Interviewer: The target is a DUF488 domain-containing protein: MFKIKRVYDTPSKDDGFRVLVDRIWPRGLSKETARIDLWLREIAPSAGLRKWFGHDPAKWPTFKTRYEKELDSKSALIEELLTLEKNYGIVTLVYGARDTEHNNAVVLKEYLETRKKGRSLNNCSSH

The starting antibody Fv, numbered sequentially along each chain, is: VH: QVQLQQSGTELMRPGASVKISCKAFGYNLTPEDINWMKQRPGQGLDWIGYIQLFIGYTTNNRKFKGKATLTVDRSSSTAYMELSSLTSEDSAVYYCARPDEDTGSGFYWGQGTLVTVSA VL: DIVLTQSPTYLAVSLGQRATISCRASESVLEDDDSQLHWYQQKPGQPPKLLIYRADNLKSGIPARFSGSGSRTDFTLTINPVETDDVATYYCQQDYSSPITFGSGTKLEIK

Predicted structure:
């Protein structure tokens, strides 16, 4: 199961394996306080895309599409996240953005769930 | 801060390969990245790449593609960098570094490993 | 790649005076009101030591005579007053985008 959670929300044992998916470390948190098990900065949106988006909700549909295309070129990192989910049961994608609905973790979670389904379909013989 | 201890000075011939190590010590060796930097006298600092200690994922600066290979022994919390086909251009001090433990911003550095390539 | 241009390359300052070191980024390194630019001190035979992170935050344990300022592309490290212990080379560094890059360095000397 993939979950998402803001890094400033209190860590919980129910979070499972906690993966920070931002390029930039959260301000004001030590590694001990943030309880991050893996910082996967290279899965984050590119600098150009982050600069363009600027957390503007009006740009969300285009941000989502562009970030999904960036993720298409990061299949090795996607496979690592799928393996982590298989091994730990719960992987929480942790993010810093204040907007809980329009952020990179939301897009990444949806992308991972789609790839998880595609993995199951690819294991079946096509006719 | 988690301590980083690098292997000692390497005296190498052109065309050889060398593997240098960076061992992380500390109470909380959670899966983190180890960055590698090259510093030649008067040339400043170049970022070589990083390796994620837990999953072994690597990202190299394209300037070092084919030159530097990053690996990890997760059981010993030790990162390795192998430099291949050594030339005099590879003579430098090489540093490993990790994100600062208190801030997550900027690096905490190992002591450095001198590699000298001479005929 | 983001190029960091430091100036001056060499700086000679009298004891007790102010030293000012500049770093200019070829592109903005601003993310969420924080500029992703860091300053290091490196003494001969030693690794770099973090002084300032995210442009203007003093690392714990670093003397208050070190300070950083600037945003987006133009950054300054200030040492005031300069002491003999400050003889070193200073580097700026960005981690806003890959590849991580460094300035070419500024060597501070006491005149």
């Amino acid at each position: 199961m993939f979950k998402i959670k803001r890094v400033y929300d209190t860590p919980s044992k129910d979070d499972g394996f906690r993966v920070l998916v931002d390029r930039i470390w959260p301000r004001g948190l030590s590694k001990e306080t943030a309880r991050i098990d893996l910082w996967l900065r290279e899965i984050a949106p590119s600098a150009g895309l982050r600069k363009w988006f600027g957390h503007d909700p009006a740009k969300w549909p285009t941000f989502k599409t562009r970030y999904e295309k960036e993720l298409d070129s990061k299949s090795a990192l996607i496979e690592e996240l799928l393996t982590l989910e298989k091994n730990y049961g719960i992987v929480t994608l942790v993010y810093g953005a204040r907007d809980t609905e329009h952020n990179n973790a939301v897009v990444l979670k949806e992308y991972l769930e789609t790839r998880k389904k595609g993995r199951s379909l690819n294991n079946c013989s096509s006719h | 801060q988690v301590q980083l201890q690098q292997s000692g000075t390497e005296l190498m011939r052109p065309g050889a390969s060398v593997k240098i190590s960076c061992k992380a010590f500390g109470y909380n060796l959670t899966p983190e990245d180890i960055n590698w930097m090259k510093q030649r006298p008067g040339q400043g600092l170049d970022w070589i790449g990083y390796i994620q200690l837990f999953i072994g994922y690597t990202t190299n600066n394209r300037k070092f593609k084919g030159k530097a290979t990053l690996t990890v022994d997760r059981s010993s919390s030790t990162a390795y960098m192998e430099l291949s086909s050594l030339t005099s251009e590879d003579s430098a001090v090489y540093y490993c570094a990790r994100p600062d433990e208190d801030t997550g911003s900027g690096f905490y550095w190992g002591q450095g490993t001198l590699v000298t390539v001479s005929a | 790649d983001i190029v960091l241009t430091q100036s001056p390359t060499y700086l000679a300052v009298s004891l007790g005076q102010r030293a000012t070191i500049s770093c200019r980024a070829s592109e903005s390194v601003l993310e969420d009101d924080d500029s992703q630019l860091h300053w290091y001190q490196q003494k001969p035979g030693q690794p770099p030591k973090l002084l300032i992170y995210r442009a203007d935050n003093l690392k714990s344990g670093i003397p208050a005579r070190f300070s950083g300022s600037g945003s987006r592309t133009d950054f300054t490290l200030t040492i005031n007053p300069v002491e003999t212990d400050d003889v070193a080379t200073y580097y700026c560094q960005q981690d806003y985008s890959s590849p991580i890059t460094f300035g070419s360095g500024t060597k501070l000397e006491i005149k």

Designer: All structures and binding effects here are a model's predictions, not measurements.

Interviewer: Where does the mutant with VH Thr30→Asn and Asp102→Ile stand against the starting baseline?

Designer: Level in predicted binding, so neither mutation stays. Both positions only graze the target, 30 shifting from Ile36 to Asp37 and Leu38, and 102 lying near Leu29 and Ser30. VH Glu101 loses a backbone hydrogen bond to target Lys31, at no evident cost.

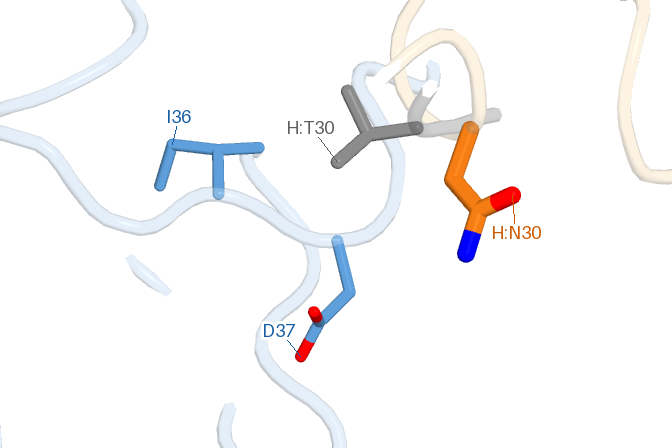
VH Thr30→Asn near target Ile36 and Asp37, with the old side chain gray, the new orange and target residues blue. Here and below, any dashes link polar atoms that lie close in one sampled model; the description keeps to bonds found in a majority of the models.

Interviewer: Judge VH Tyr50→Arg: does predicted binding drop?

Designer: No, it is predicted to climb, making this the baseline. In CDR-H2, tyrosine rests against target Arg41 and Glu42. Arginine keeps the Arg41 contact and forms a salt bridge with Glu42, which also gains a hydrogen bond from VH Thr59. That pairing probably outweighs repulsion from target Arg23 and Arg41.

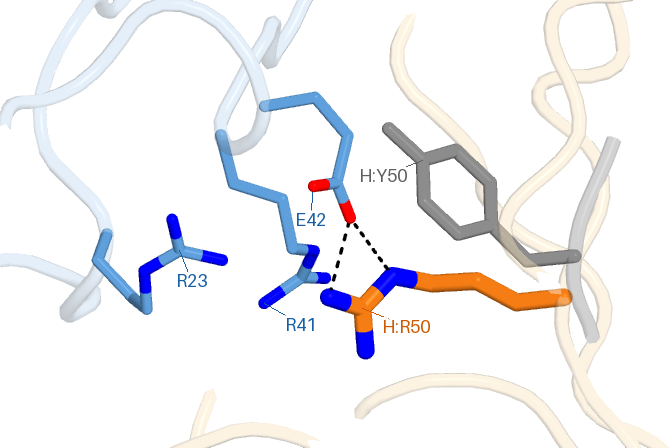
VH Tyr50→Arg with target Arg23, Arg41 and Glu42.

Interviewer: Would VH Thr30→Ser with Asp33→Tyr be expected to raise or lower binding?

Designer: Neither, by the prediction, so the baseline stands. Ser30 turns a simple contact with target Asp37 into a hydrogen bond to its backbone. Tyr33 lies against and hydrogen-bonds to target Trp39, Arg41 and Glu42, but gives up aspartate's salt bridge with Arg41. The gains and loss may cancel.

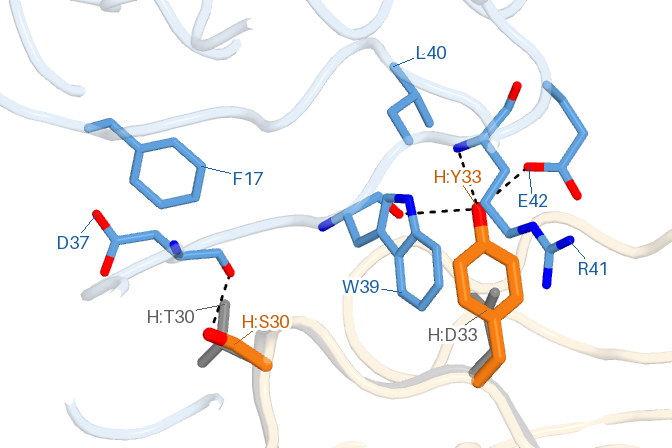
VH Asp33→Tyr and Thr30→Ser with target Asp37, Trp39, Arg41 and Glu42.

Interviewer: Does VH Arg50→Leu with Ile55→Asp improve predicted recognition?

Designer: No, predicted recognition worsens greatly, and the antibody sits differently. Leu50 has no lasting contact to replace the bridge to target Glu42. Position 55 leaves target Glu80, which could repel an aspartate, and just brushes Arg66. Either mutation could be responsible, and both are dropped.

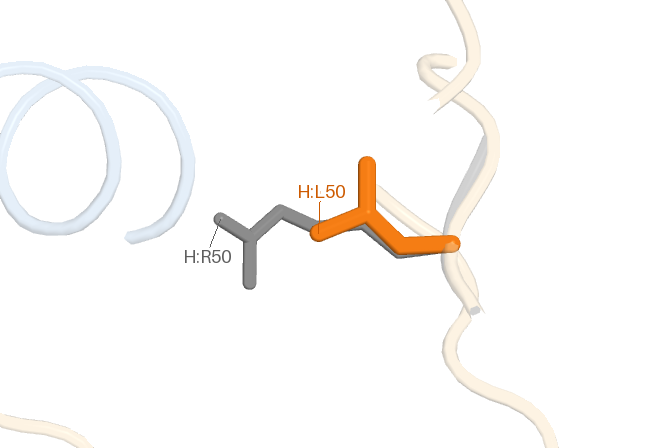
VH Arg50→Leu, with the old binder laid onto the new pose and no target residue close enough to draw.

Interviewer: Where does VH Asn28→Thr with Phe54→Ile stand?

Designer: Behind the baseline in predicted binding. Neither residue at 28 holds a contact. Phe54 lies against target Phe17, whereas isoleucine meets Leu38 instead. Losing the aromatic pairing is a plausible cause, though it isn't isolated.

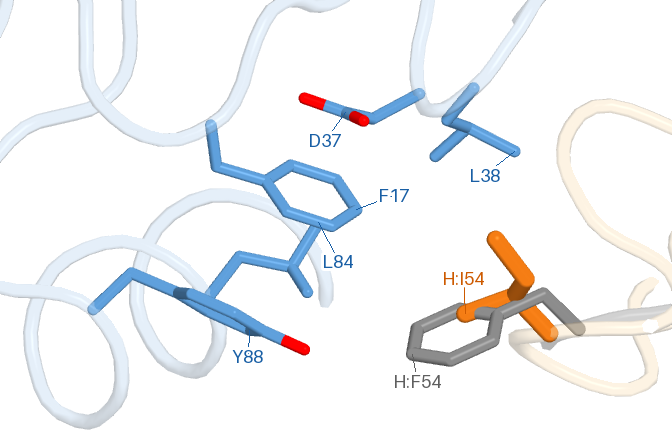
VH Phe54→Ile with target Phe17, Leu38, Leu84 and Tyr88.

Interviewer: Does modelled binding drop with VH Pro31→Asn and VL Arg54→Lys?

Designer: No, it is expected to hold steady, and the baseline stays. Proline leans on target Ile36 and Asp37. Asparagine hydrogen-bonds to both their backbones, reaching Asp37 through a backbone NH that proline lacks. VL position 54 trades faint contacts with target Arg27 and Gly28 for one with Trp25. The contacts don't explain why the extra bonds bring nothing.

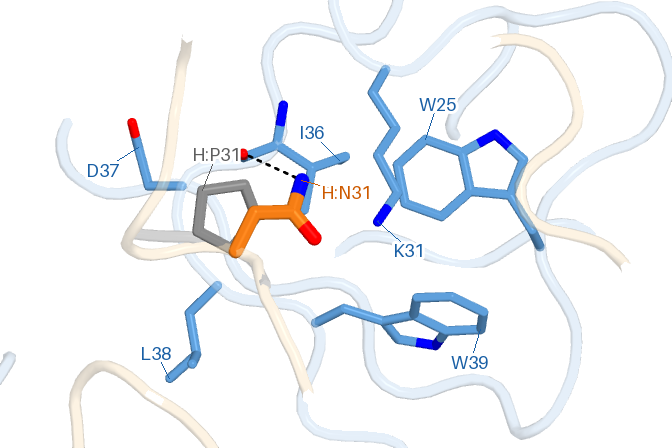
VH Pro31→Asn with target Trp25, Lys31, Ile36 and Asp37.

Interviewer: Would VH Pro99→Glu with Asp102→Asn be expected to raise or lower binding?

Designer: Raise it, the model predicts, and both enter the baseline. In CDR-H3, Glu99 keeps proline's contact with target Trp39, adding a salt bridge to Arg41 and a hydrogen bond from its backbone to Lys31. Position 102 still only skims target Leu29 and Ser30, so glutamate looks the likelier contributor.

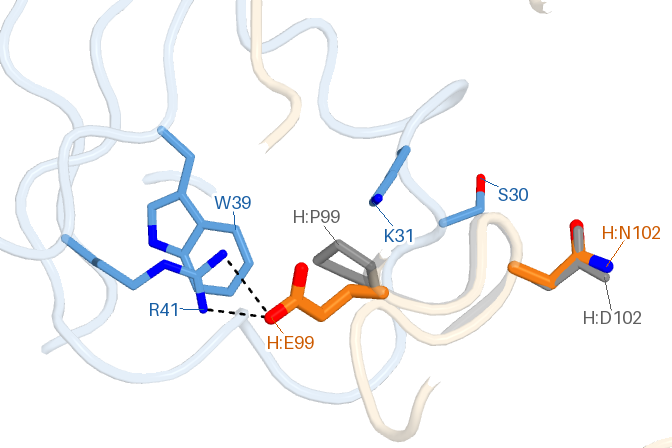
VH Pro99→Glu and Asp102→Asn with target Ser30, Lys31, Trp39 and Arg41.

Interviewer: Is VL Tyr96→Ile expected to improve recognition?

Designer: No, predicted recognition is unaffected, so tyrosine stays. This CDR-L3 residue exchanges its contact with target Ala47 for a hydrogen bond from its backbone to Arg50, while VL Glu31 slips off target Ile24. The ring seems dispensable.

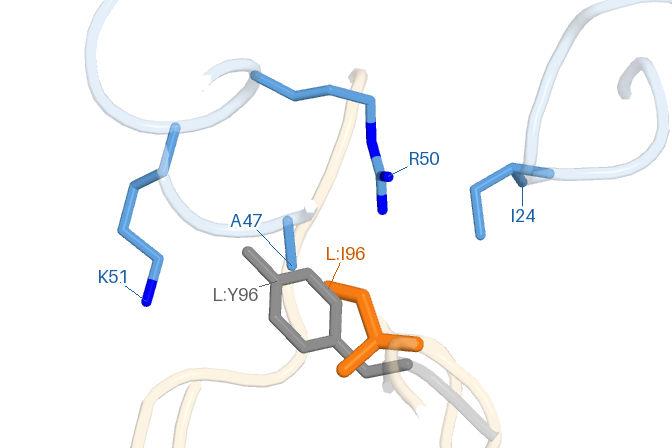
VL Tyr96→Ile with target Ile24, Ala47, Arg50 and Lys51.

Interviewer: Where does VH Phe54→Val with Glu99→Ile stand?

Designer: Far behind the baseline, as modelled. Val54 meets target Leu38 instead of lightly touching Phe17, Leu84 and Tyr88. Ile99 loses the Arg41 bridge and Lys31 bond and scarcely reaches Trp39. VH Glu101 also loses its backbone bond to target Lys31. Both mutations may contribute.

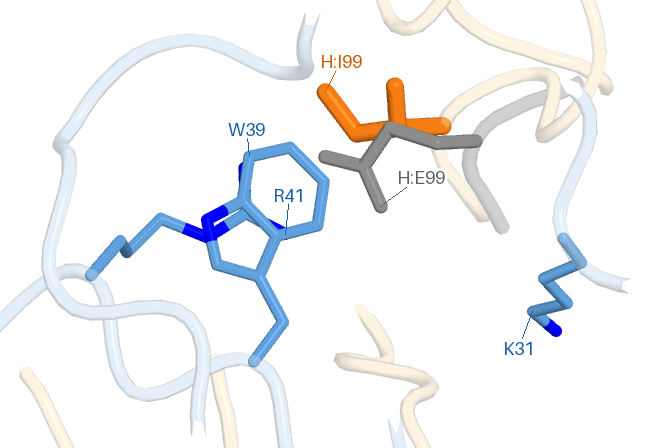
VH Glu99→Ile with target Lys31, Trp39 and Arg41.

Interviewer: Does computed binding drop with VL Asp34→Gln and Tyr96→Glu?

Designer: No, the prediction holds steady, and neither is kept. Gln34 touches target Arg27 without aspartate's salt bridge. Glu96 leaves target Ala47 and makes only glancing contact with Ile24, Arg50 and Lys51. Neither lost interaction appears essential.

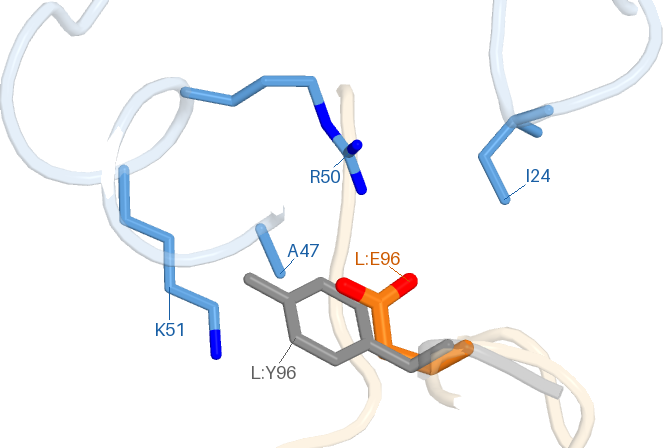
VL Tyr96→Glu with target Ile24, Ala47, Arg50 and Lys51.

Interviewer: Would VH Arg50→Glu with Thr103→Trp be expected to raise or lower binding?

Designer: Neither, in the prediction, so the baseline remains. Glu50 switches partners, bridging to target Arg41 while facing the like charge of Glu42. Trp103 settles against target Trp25, Lys31 and Trp39, where threonine hardly reaches the surface. This mixed patch may accept either charge, or tryptophan may offset a loss.

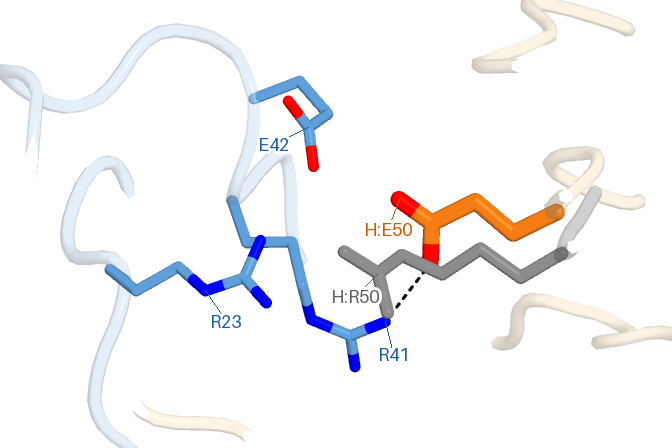
VH Arg50→Glu with target Arg23, Arg41 and Glu42.

Interviewer: Does VL Asp34→Glu with Tyr96→Trp improve modelled recognition?

Designer: No, computed recognition is unchanged, and neither is adopted. Glu34 preserves the bridge to target Arg27, and Trp96 rests on Ala47 as tyrosine does. The larger side chains apparently just do the same jobs.

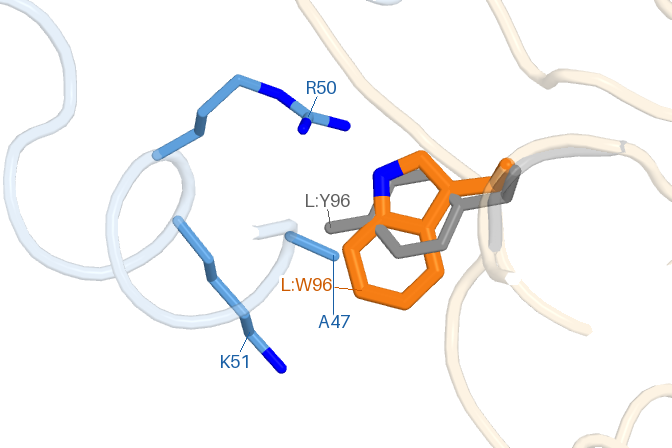
VL Tyr96→Trp with target Ala47, Arg50 and Lys51.

Interviewer: Where does VH Glu99→Ile stand on its own?

Designer: Behind the baseline in predicted binding. Isoleucine keeps the contact with target Trp39 but loses the Arg41 bridge and Lys31 bond, and VH Glu101 again lets go of Lys31. Hydrophobic contact alone seems insufficient here. The larger drop when Phe54→Val accompanies it suggests that Phe54 matters too.

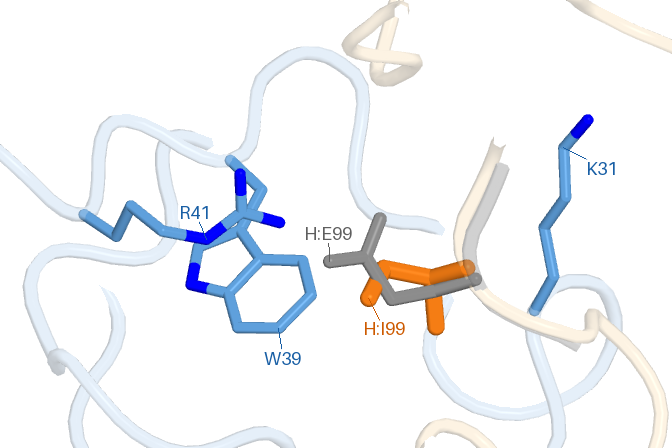
VH Glu99→Ile with target Lys31, Trp39 and Arg41.

Interviewer: Does modelled binding drop with VH Pro31→Ile and VL Glu31→Asp?

Designer: No, it is predicted to climb, and both join the baseline. Where proline touches target Ile36, Asp37 and Leu38, isoleucine nestles against Trp25, Lys31 and Ile36 and bonds backbone to backbone with Asp37. VH Asn28 and Thr30 gain hydrogen bonds to that stretch of backbone.

VL Asp31 keeps glutamate's contact with target Ile24 and bridge to Arg50, and adds a bridge to Arg23. VL Asp32 now pairs with target Arg50 too. Either mutation could account for the gain.

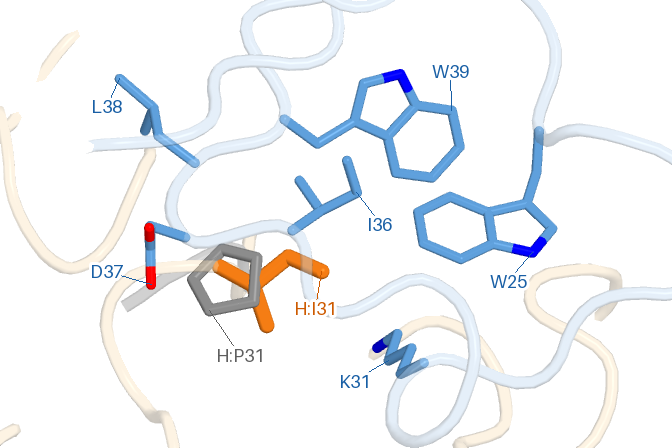
VH Pro31→Ile with target Trp25, Lys31, Ile36 and Asp37.

Interviewer: Would VH Asp100→Tyr with VL Asp32→Glu be expected to raise or lower binding?

Designer: Lower it, the model predicts, so both are dropped. Position 100 only brushes target Lys31 either way. VL Glu32 keeps the hydrogen bond to target His55 but loses the Arg50 bridge, perhaps because the longer side chain misplaces its charge. VH Phe54 also loses target Phe17, so the cause is uncertain.

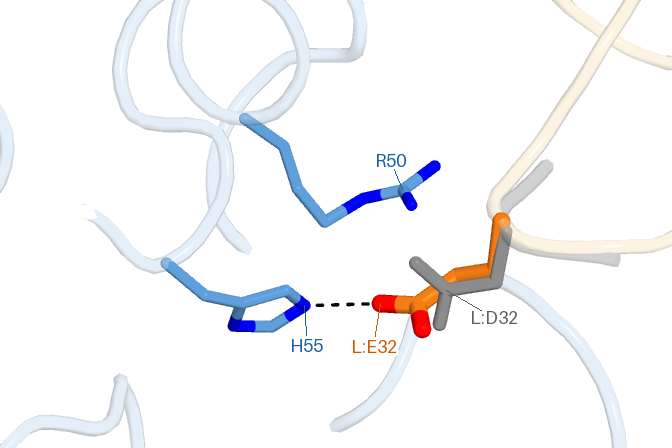
VL Asp32→Glu with target Arg50 and His55.

Interviewer: Which design is best overall?

Designer: The one carrying VH Pro31→Ile, Tyr50→Arg, Pro99→Glu and Asp102→Asn, with VL Glu31→Asp. It is predicted to bind far better than the start, with a confidently modelled interface.

Its sequence is: VH: QVQLQQSGTELMRPGASVKISCKAFGYNLTIEDINWMKQRPGQGLDWIGRIQLFIGYTTNNRKFKGKATLTVDRSSSTAYMELSSLTSEDSAVYYCAREDENTGSGFYWGQGTLVTVSA VL: DIVLTQSPTYLAVSLGQRATISCRASESVLDDDDSQLHWYQQKPGQPPKLLIYRADNLKSGIPARFSGSGSRTDFTLTINPVETDDVATYYCQQDYSSPITFGSGTKLEIK

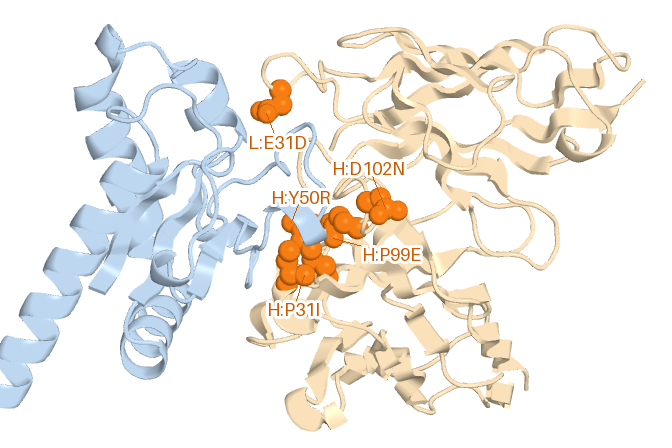
The whole final complex, with the target pale blue, the binder pale orange and side chains that differ from the start as orange spheres.

Interviewer: What does this target want from a binder?

Designer: The predictions favor well-placed charges: glutamate at VH 99 for target Arg41, arginine at VH 50 for Glu42, and aspartates at VL 31 and 32 for the patch around target Arg23, Arg50 and His55. Glutamate at VH 50 is tolerated alongside Trp103.

They also favor phenylalanine at VH 54 near target Phe17, and isoleucine at VH 31, whose side chain reaches target Trp25 while its backbone bonds to Asp37. Support for these two and the VL aspartates comes from paired mutations. VL 34 and 96 look permissive.

The clearest thing to avoid is isoleucine at VH 99. The predictions also argue against smaller aliphatic residues at VH 54, VH Leu50 with Asp55, and VL Glu32 with VH Tyr100.